The target is an SRPBCC domain-containing protein from Micrococcaceae.

Target sequence: MKSAVPAQTDDSTRPVHATLTFSATMPTSPFELWDAFADASLRAAWSVPEGDQMVYDQSQFFVGGRDGYRCGPKGNMNFDGRVEYLKIVPGQLLVHTDMVHSGGTPLSAALLTWSFVPAGHETRLDLTVQVTSFVGAAMIEGNRNGHGIALAQLAVFRH

Starting binder sequence: SNFSGLSKEEAEEIIEEIKEIMDEVSKLLKENKDSGDPEASNKLAALLFALYNIRMALKAYLKNQ

Here is the predicted structure of the unmutated complex.
């Protein structure tokens, strides 16, 4: 199946870039909310849609630390990812990368910035995702939908 | 993105069939990792994520019924 027809393959293989922003008000204080990020088992509980699971094979929640995880539909998780923590200011700011693969093939690379802004007894949680997809626009939309779902789940997450 | 006309049972069956295809595509990606055509790997990865998106949309449709 080797072909010298470049124009059709360029659209599906060219990197696509986006900056996505999200904001949600969380019914807990910044430090209480922070615990849901600092604990890997708590992160796994709210970070993926119902019917999916997330399992951290390692998690090193400190600057320069790294996570390795698997995620996707329960039974056979089709995706795996790696995280590097770049900046951690407890209860205020979290900056980390996220590189997602399947079967050794990279799907996306992203930089995520989480800001925890006090709002009375609540927190306004702001997320900025700077993402590059290696597999076309579908991964950008997956990031938009996935982070939207995760924030909605976090807003009702018992903590 | 219009799923009208699908019964609950039909949608549930399609959700499971898509998962089976996703698992086969994931297997092909693993097999193509170090010795395969990079263009083929990128297309399979794009297909995998498109299937995942459709499956999630179907699940959201059922939840809203």
């Amino acid at each position: 199946m080797k072909s010298a027809v470049p124009a059709q393959t360029d659209d599906s293989t060219r990197p696509v870039h986006a900056t996505l922003t999200f904001s949600a008000t969380m019914p807990t204080s910044p430090f209480e909310l922070w615990d849901a990020f600092a604990d890997a088992s708590l992160r796994a509980a709210w970070s993926v849609p119902e019917g999916d699971q997330m399992v951290y094979d390692q998690s090193q929640f400190f600057v320069g630390g790294r996570d390795g995880y698997r995620c996707g539909p329960k039974g056979n998780m089709n995706f795996d990812g790696r995280v590097e923590y770049l900046k951690i200011v407890p209860g205020q700011l979290l900056v980390h990368t996220d590189m997602v693969h399947s079967g050794g093939t990279p799907l996306s690379a992203a930089l995520l910035t989480w800001s925890f802004v006090p709002a009375g007894h609540e927190t306004r949680l702001d997320l900025t995702v700077q993402v590059t997809s290696f597999v076309g626009a579908a991964m950008i939309e997956g990031n938009r939908n996935g982070h939207g779902i995760a924030l909605a789940q976090l807003a009702v997450f018992r903590h | 993105s219009n799923f009208s006309g699908l019964s609950k049972e039909e949608a549930e069956e399609i959700i499971e069939e898509i998962k089976e295809i996703m698992d086969e595509v994931s297997k092909l990606l693993k097999e193509n990792k170090d010795s395969g055509d990079p263009e083929a790997s990128n297309k399979l990865a794009a297909l995998l994520f498109a299937l995942y998106n459709i499956r999630m949309a179907l699940k959201a449709y059922l939840k809203n019924q």

Every structure and outcome described here is a model's prediction, and none has been checked by experiment.

Problem: What happens when the starting binder takes K to Y at position 19, L to R at position 48 and K to A at position 63?

Solution: Predicted affinity is much lower, and the variant has no reliable placement on the target. In the parent, here the starting binder, K19 on the first helix touches target P73 and hydrogen-bonds to the backbone of N76. On the second helix, L48 rests against target N78 and F79, and K63 forms a salt bridge with target E50. Alanine cannot make that bridge, and arginine may put a charge where a nonpolar group fits, but the effects cannot be separated.

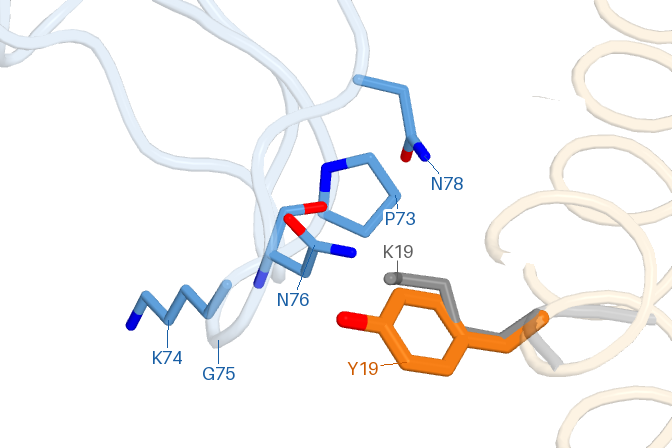
K to Y at position 19, laid onto the parent's pose near target P73 and N76, with the old side chain gray, the new one orange and target residues blue. Throughout, dashed lines are the polar contacts of just the one model drawn; the discussion ignores those that don't recur across predictions.

Problem: How does the binder respond to L to Y at position 29, F to I at position 49 and K to T at position 59?

Solution: Predicted binding is far weaker. Y29 adds hydrogen bonds to target S102 and T105. On the second helix, however, I49 gains target L107 but loses G142, and T59 gives up lysine's hydrogen bond to the target E50 backbone. The shorter side chains may cost more than the new bonds return.

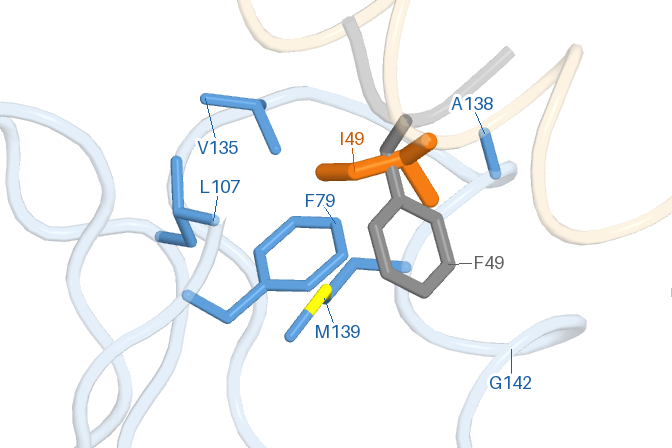
F to I at position 49, with target F79, L107, M139 and G142.

Problem: What follows from K to L at position 19, K to Y at position 30, Y to I at position 52 and K to S at position 59?

Solution: The variant has much lower predicted affinity. The binder's Y52 lay against target D52, P73 and F79 and hydrogen-bonded to D52, whereas isoleucine, with no ring or hydroxyl, keeps only F79. L19 and S59 lose their predecessors' hydrogen bonds to the target backbone, while Y30 still meets target G103. These losses plausibly add up.

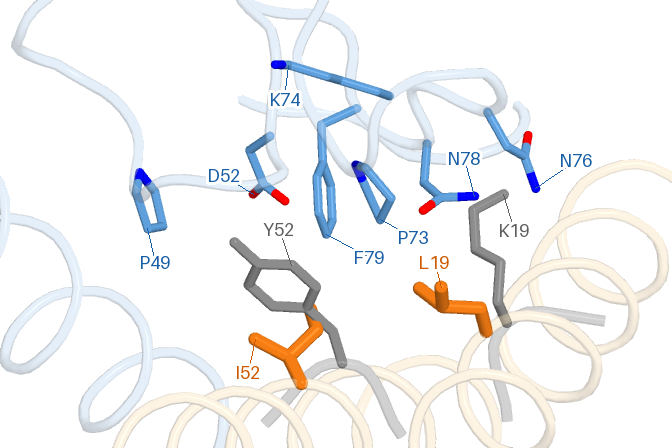
Y to I at position 52 and K to L at position 19, with target D52, P73, N76 and F79.

Problem: How does a variant fare with M to L at position 22, E to L at position 39, L to R at position 48 and K to R at position 59?

Solution: Binding is predicted to be far weaker, with no trustworthy arrangement of the complex. The parent's M22 touched target P73, E39 touched T13 and K59 bonded to E50. Both variants with R48 have now lost a dependable pose, which suggests that a charge beside target F79 is unwelcome, though other changes accompany it each time.

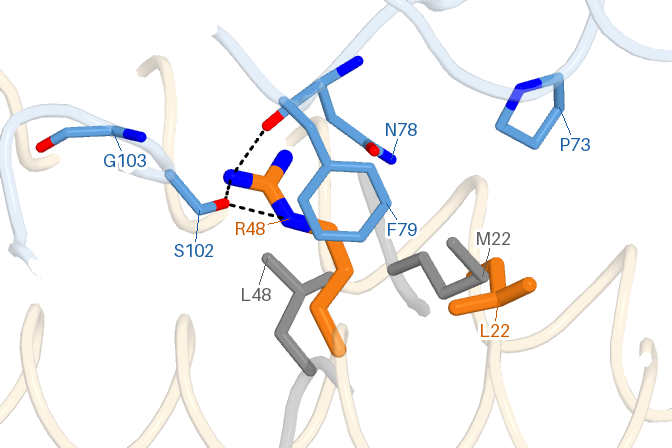
L to R at position 48 and M to L at position 22, with target P73, N78 and F79.

Problem: What is the effect of K to N at position 19, K to Y at position 33, E to T at position 39 and K to R at position 43?

Solution: Predicted affinity is lower. The shorter N19 loses the bond to target N76 and only grazes P73, while T39 retreats from target T13. Y33 gains contact with target G104, and R43 stays peripheral. The binder's unchanged Y52 also slips off target P73, so a looser hold on that loop may contribute.

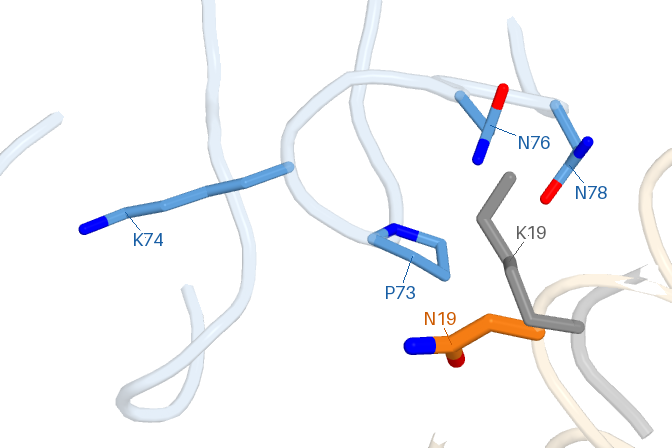
K to N at position 19, with target P73, K74, N76 and N78.

Problem: What comes of K to N at position 19, L to S at position 29, E to N at position 39 and F to W at position 49?

Solution: Predicted binding is weaker. S29 and N39 make no lasting target contact, and N19 again just brushes target P73. W49 keeps target F79 and M139 but trades A138 and G142 for V100, L107 and V135. The binder shifts, perhaps to accommodate the larger ring.

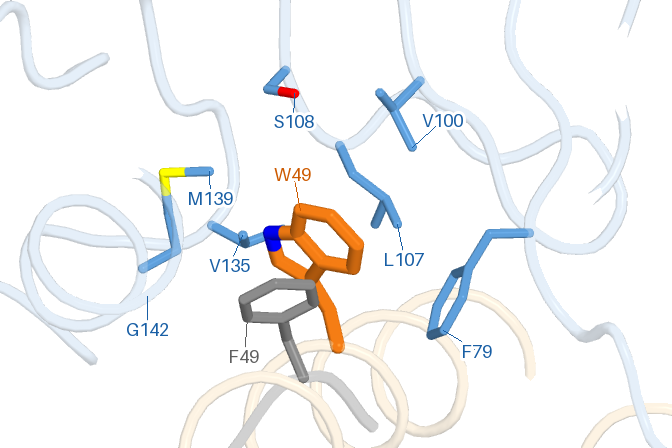
F to W at position 49, with target F79, V100, L107, V135 and M139.

Problem: What happens with S to Y at position 1, K to Q at position 33, N to D at position 42 and Y to W at position 52?

Solution: Predicted affinity is higher, and this variant becomes the parent. W52 retains tyrosine's contacts, including the hydrogen bond to target D52, and extends to V48, C71 and G72. Its broad ring seems suited to a surface where loop and strand meet, and its ring NH can still donate a hydrogen bond.

The amide of Q33 bonds to target T105 and the backbone of S102 and G103, a loop that lysine hardly reached. Y1 meets target N145, D42 settles against target V135, and the unchanged N53 now hydrogen-bonds to N145. No single change can claim the gain.

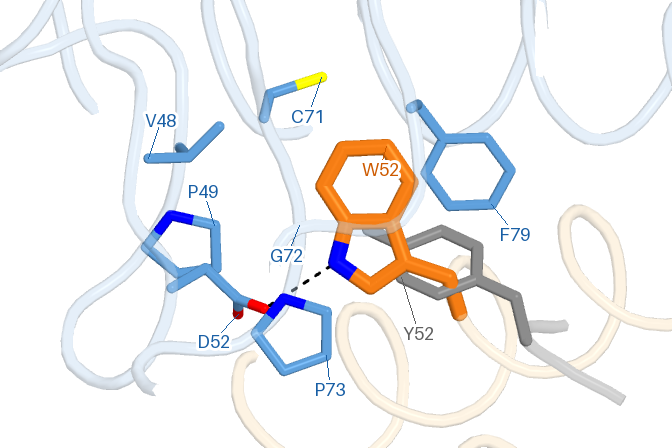
Y to W at position 52, with target V48, D52, C71, G72, P73 and F79.

Problem: How does this parent respond to S to A at position 26, Q to M at position 33 and F to L at position 49?

Solution: Much weaker binding is predicted. A26 still touches target N78 but has no hydroxyl to bond with it. M33 replaces glutamine's hydrogen bonds with a simple contact to target G104. L49 keeps target F79 and M139 but exchanges G142 for A138. Both the missing polar groups and the missing ring could matter.

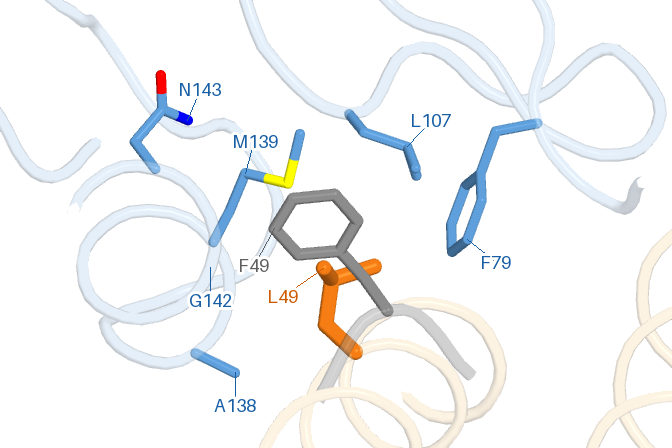
F to L at position 49, with target F79, A138, M139 and G142.

Problem: What follows from E to D at position 39, D to N at position 42 and N to E at position 53?

Solution: Predicted affinity is far lower. D39 no longer reaches target T13, and N42 only skims target V135. E53 keeps a side-chain hydrogen bond to target N145, but the bond from its backbone disappears. These modest differences do not fully explain so large a drop.

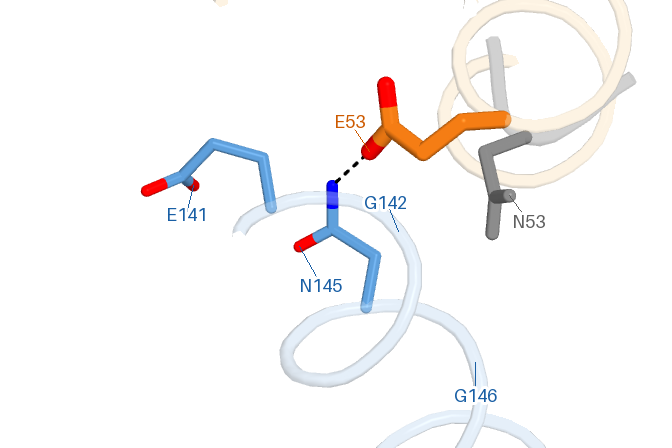
N to E at position 53, with target G142 and N145.

Problem: What is the result of D to V at position 42, A to F at position 45, A to G at position 46 and W to F at position 52?

Solution: The variant is predicted to bind far more weakly, and its position on the target is uncertain. The parent's D42 and A46 lay against target V135, and A45 sat against T105 and L107, where a phenyl ring might be crowded. F52 is smaller than tryptophan and cannot donate its hydrogen bond to target D52. Without a dependable structure, these remain possibilities.

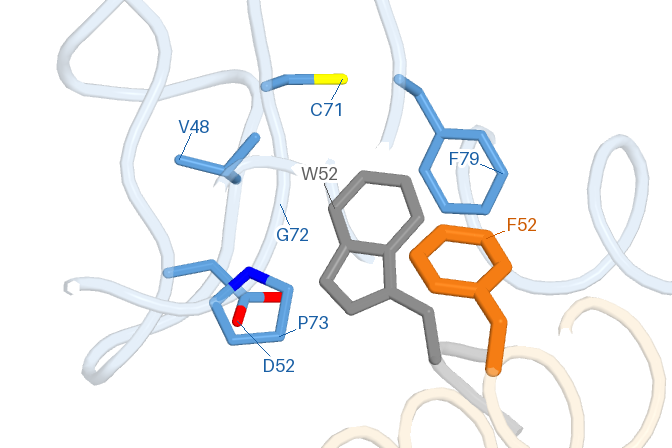
W to F at position 52, with target V48, D52, P73 and F79.

Problem: How does a variant fare with P to T at position 38, A to S at position 50 and A to F at position 60?

Solution: Predicted binding is stronger, and all three changes pass into the new parent. Late in the second helix, F60 keeps alanine's contact with target I149 and reaches A152, covering more of a nonpolar patch on a target helix. T38 stays away from the target and S50 only brushes target A138, so F60 is the likeliest contributor, though it is not tested alone. The gain comes despite the binder's S26 losing its bond to target N78.

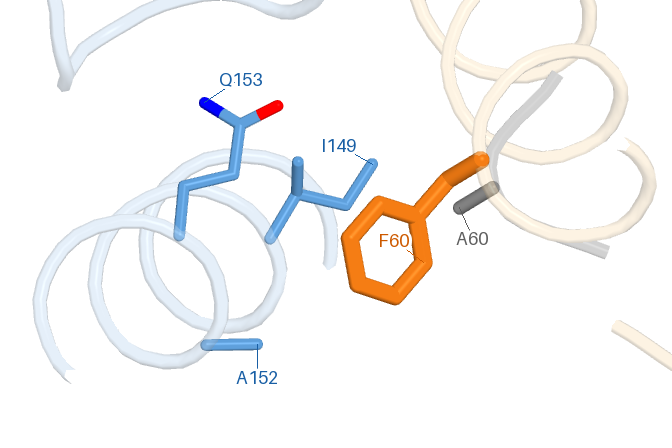
A to F at position 60, with target I149, A152 and Q153.

Problem: What is the effect of N to D at position 53, M to K at position 56 and A to S at position 57?

Solution: Predicted affinity is about the same, and the parent stays. D53 still hydrogen-bonds to target N145, while K56 rests against target P49, presumably using its hydrocarbon stem much as methionine did. S57 remains at the fringe of the interface.

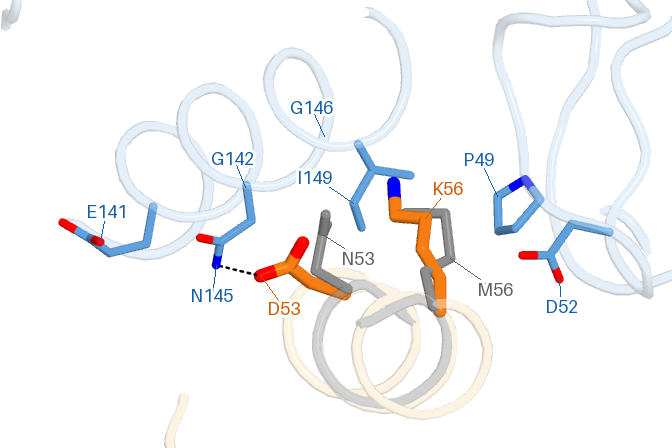
N to D at position 53 and M to K at position 56, with target P49, G142 and N145.

Problem: What comes of Y to F at position 1, M to F at position 22, Q to A at position 33 and L to Y at position 48?

Solution: Predicted binding is much weaker, and no convincing complex emerges. A33 cannot make glutamine's bonds to target S102 and T105. F22 and Y48 bring rings to neighboring sites by target P73 and F79, where they may crowd each other. The role of F1, replacing the tyrosine beside target N145, is unknown.

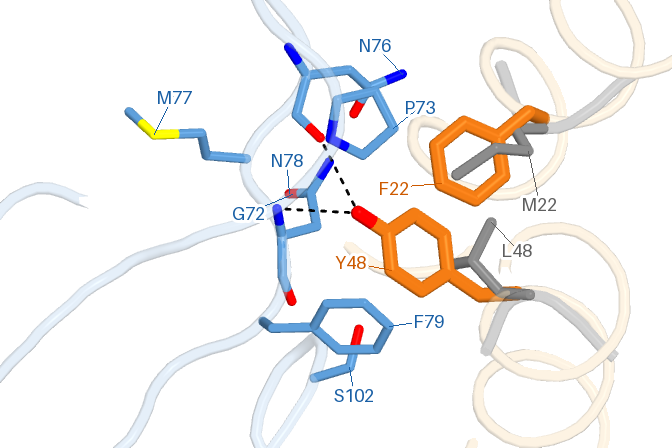
L to Y at position 48 and M to F at position 22, with target P73, N78 and F79.

Problem: What happens with A to G at position 46, N to D at position 53 and M to K at position 56?

Solution: Predicted binding is essentially unchanged, so the parent is kept. D53 and K56 again hold target N145 and P49. G46 loosens the contact with target V135, as does the unchanged D42, at no evident net cost. This suggests that glycine alone does not explain the drop in the earlier variant containing it.

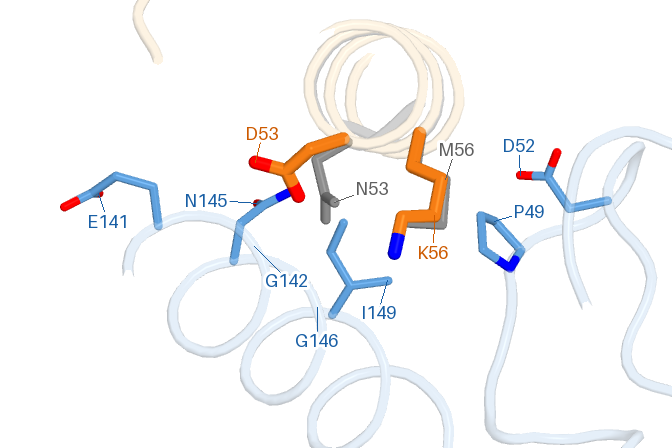
N to D at position 53 and M to K at position 56, with target P49, N145 and G146.

Problem: How does the parent respond to K to Q at position 19, F to L at position 49, A to S at position 57 and F to V at position 60?

Solution: The predicted affinity is lower. Q19 preserves the contact with target P73, and S57 leaves an already marginal one. L49 again loses target G142, while V60 loses target A152 and hardly reaches I149. Replacing both rings with smaller groups probably leaves nonpolar target surface less well covered.

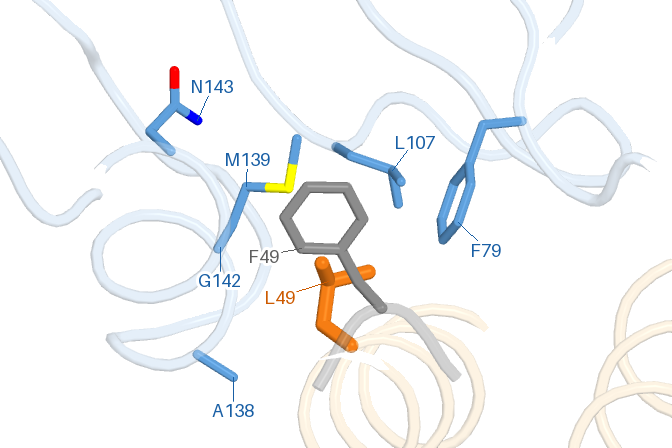
F to L at position 49, with target F79, A138, M139 and G142.

Problem: What follows from M to Q at position 22, Q to Y at position 33 and A to Q at position 45?

Solution: Binding is predicted to be much weaker, with no placement that can be trusted. Q22 puts a polar group where methionine met target P73, Y33 replaces the amide bonded to target S102 and T105, and Q45 adds bulk by target T105 and L107. Any of these could disturb the fit.

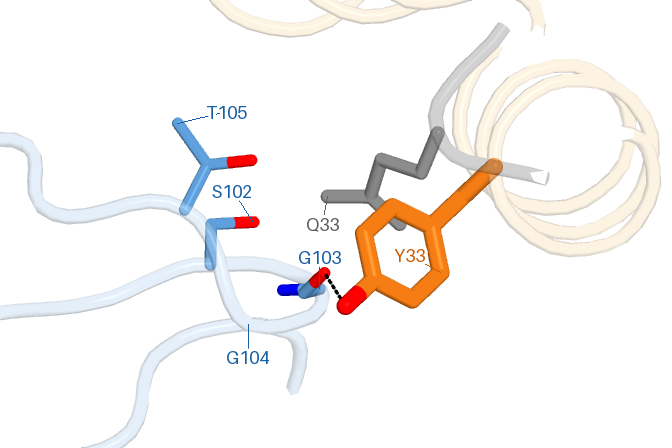
Q to Y at position 33, with target S102, G103, G104 and T105.

The best design overall carries Y1, Q33, T38, D42, S50, W52 and F60. Its predicted affinity is higher than the starting binder's, and its interface is modelled with confidence.

Final binder sequence: YNFSGLSKEEAEEIIEEIKEIMDEVSKLLKENQDSGDTEASDKLAALLFSLWNIRMALKFYLKNQ

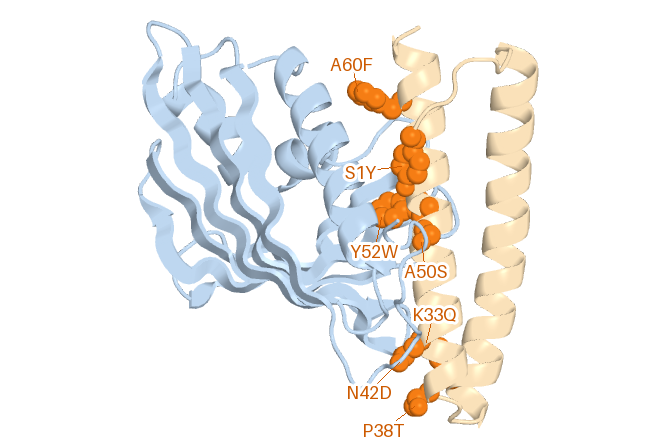
The final complex, with the target pale blue, the binder pale orange and side chains that differ from the start as orange spheres.

The predictions favor a second helix that presents three aromatic side chains: F49 against target F79, M139 and G142; W52 across the surface around target P73, with a hydrogen bond to target D52; and F60 on target I149 and A152. Beside them, they favor flexible, nonpolar M22 and L48 near target P73 and F79, and a small A45 against target T105 and L107.

Around this core, the favored polar groups are Q33 for target S102 and T105, N or D at position 53 for target N145, and the long, positive R55 and K59 for target D52, with K59 also reaching the E50 backbone. Position 56 appears to accept either M or K against target P49.

Since every variant combines changes, the cautions are tentative. The predictions disfavor arginine at binder position 48, added bulk at 45, aromatic rings at 22 and 48 together, replacing F49 or Q33, and smaller side chains at 52, 59 or 60.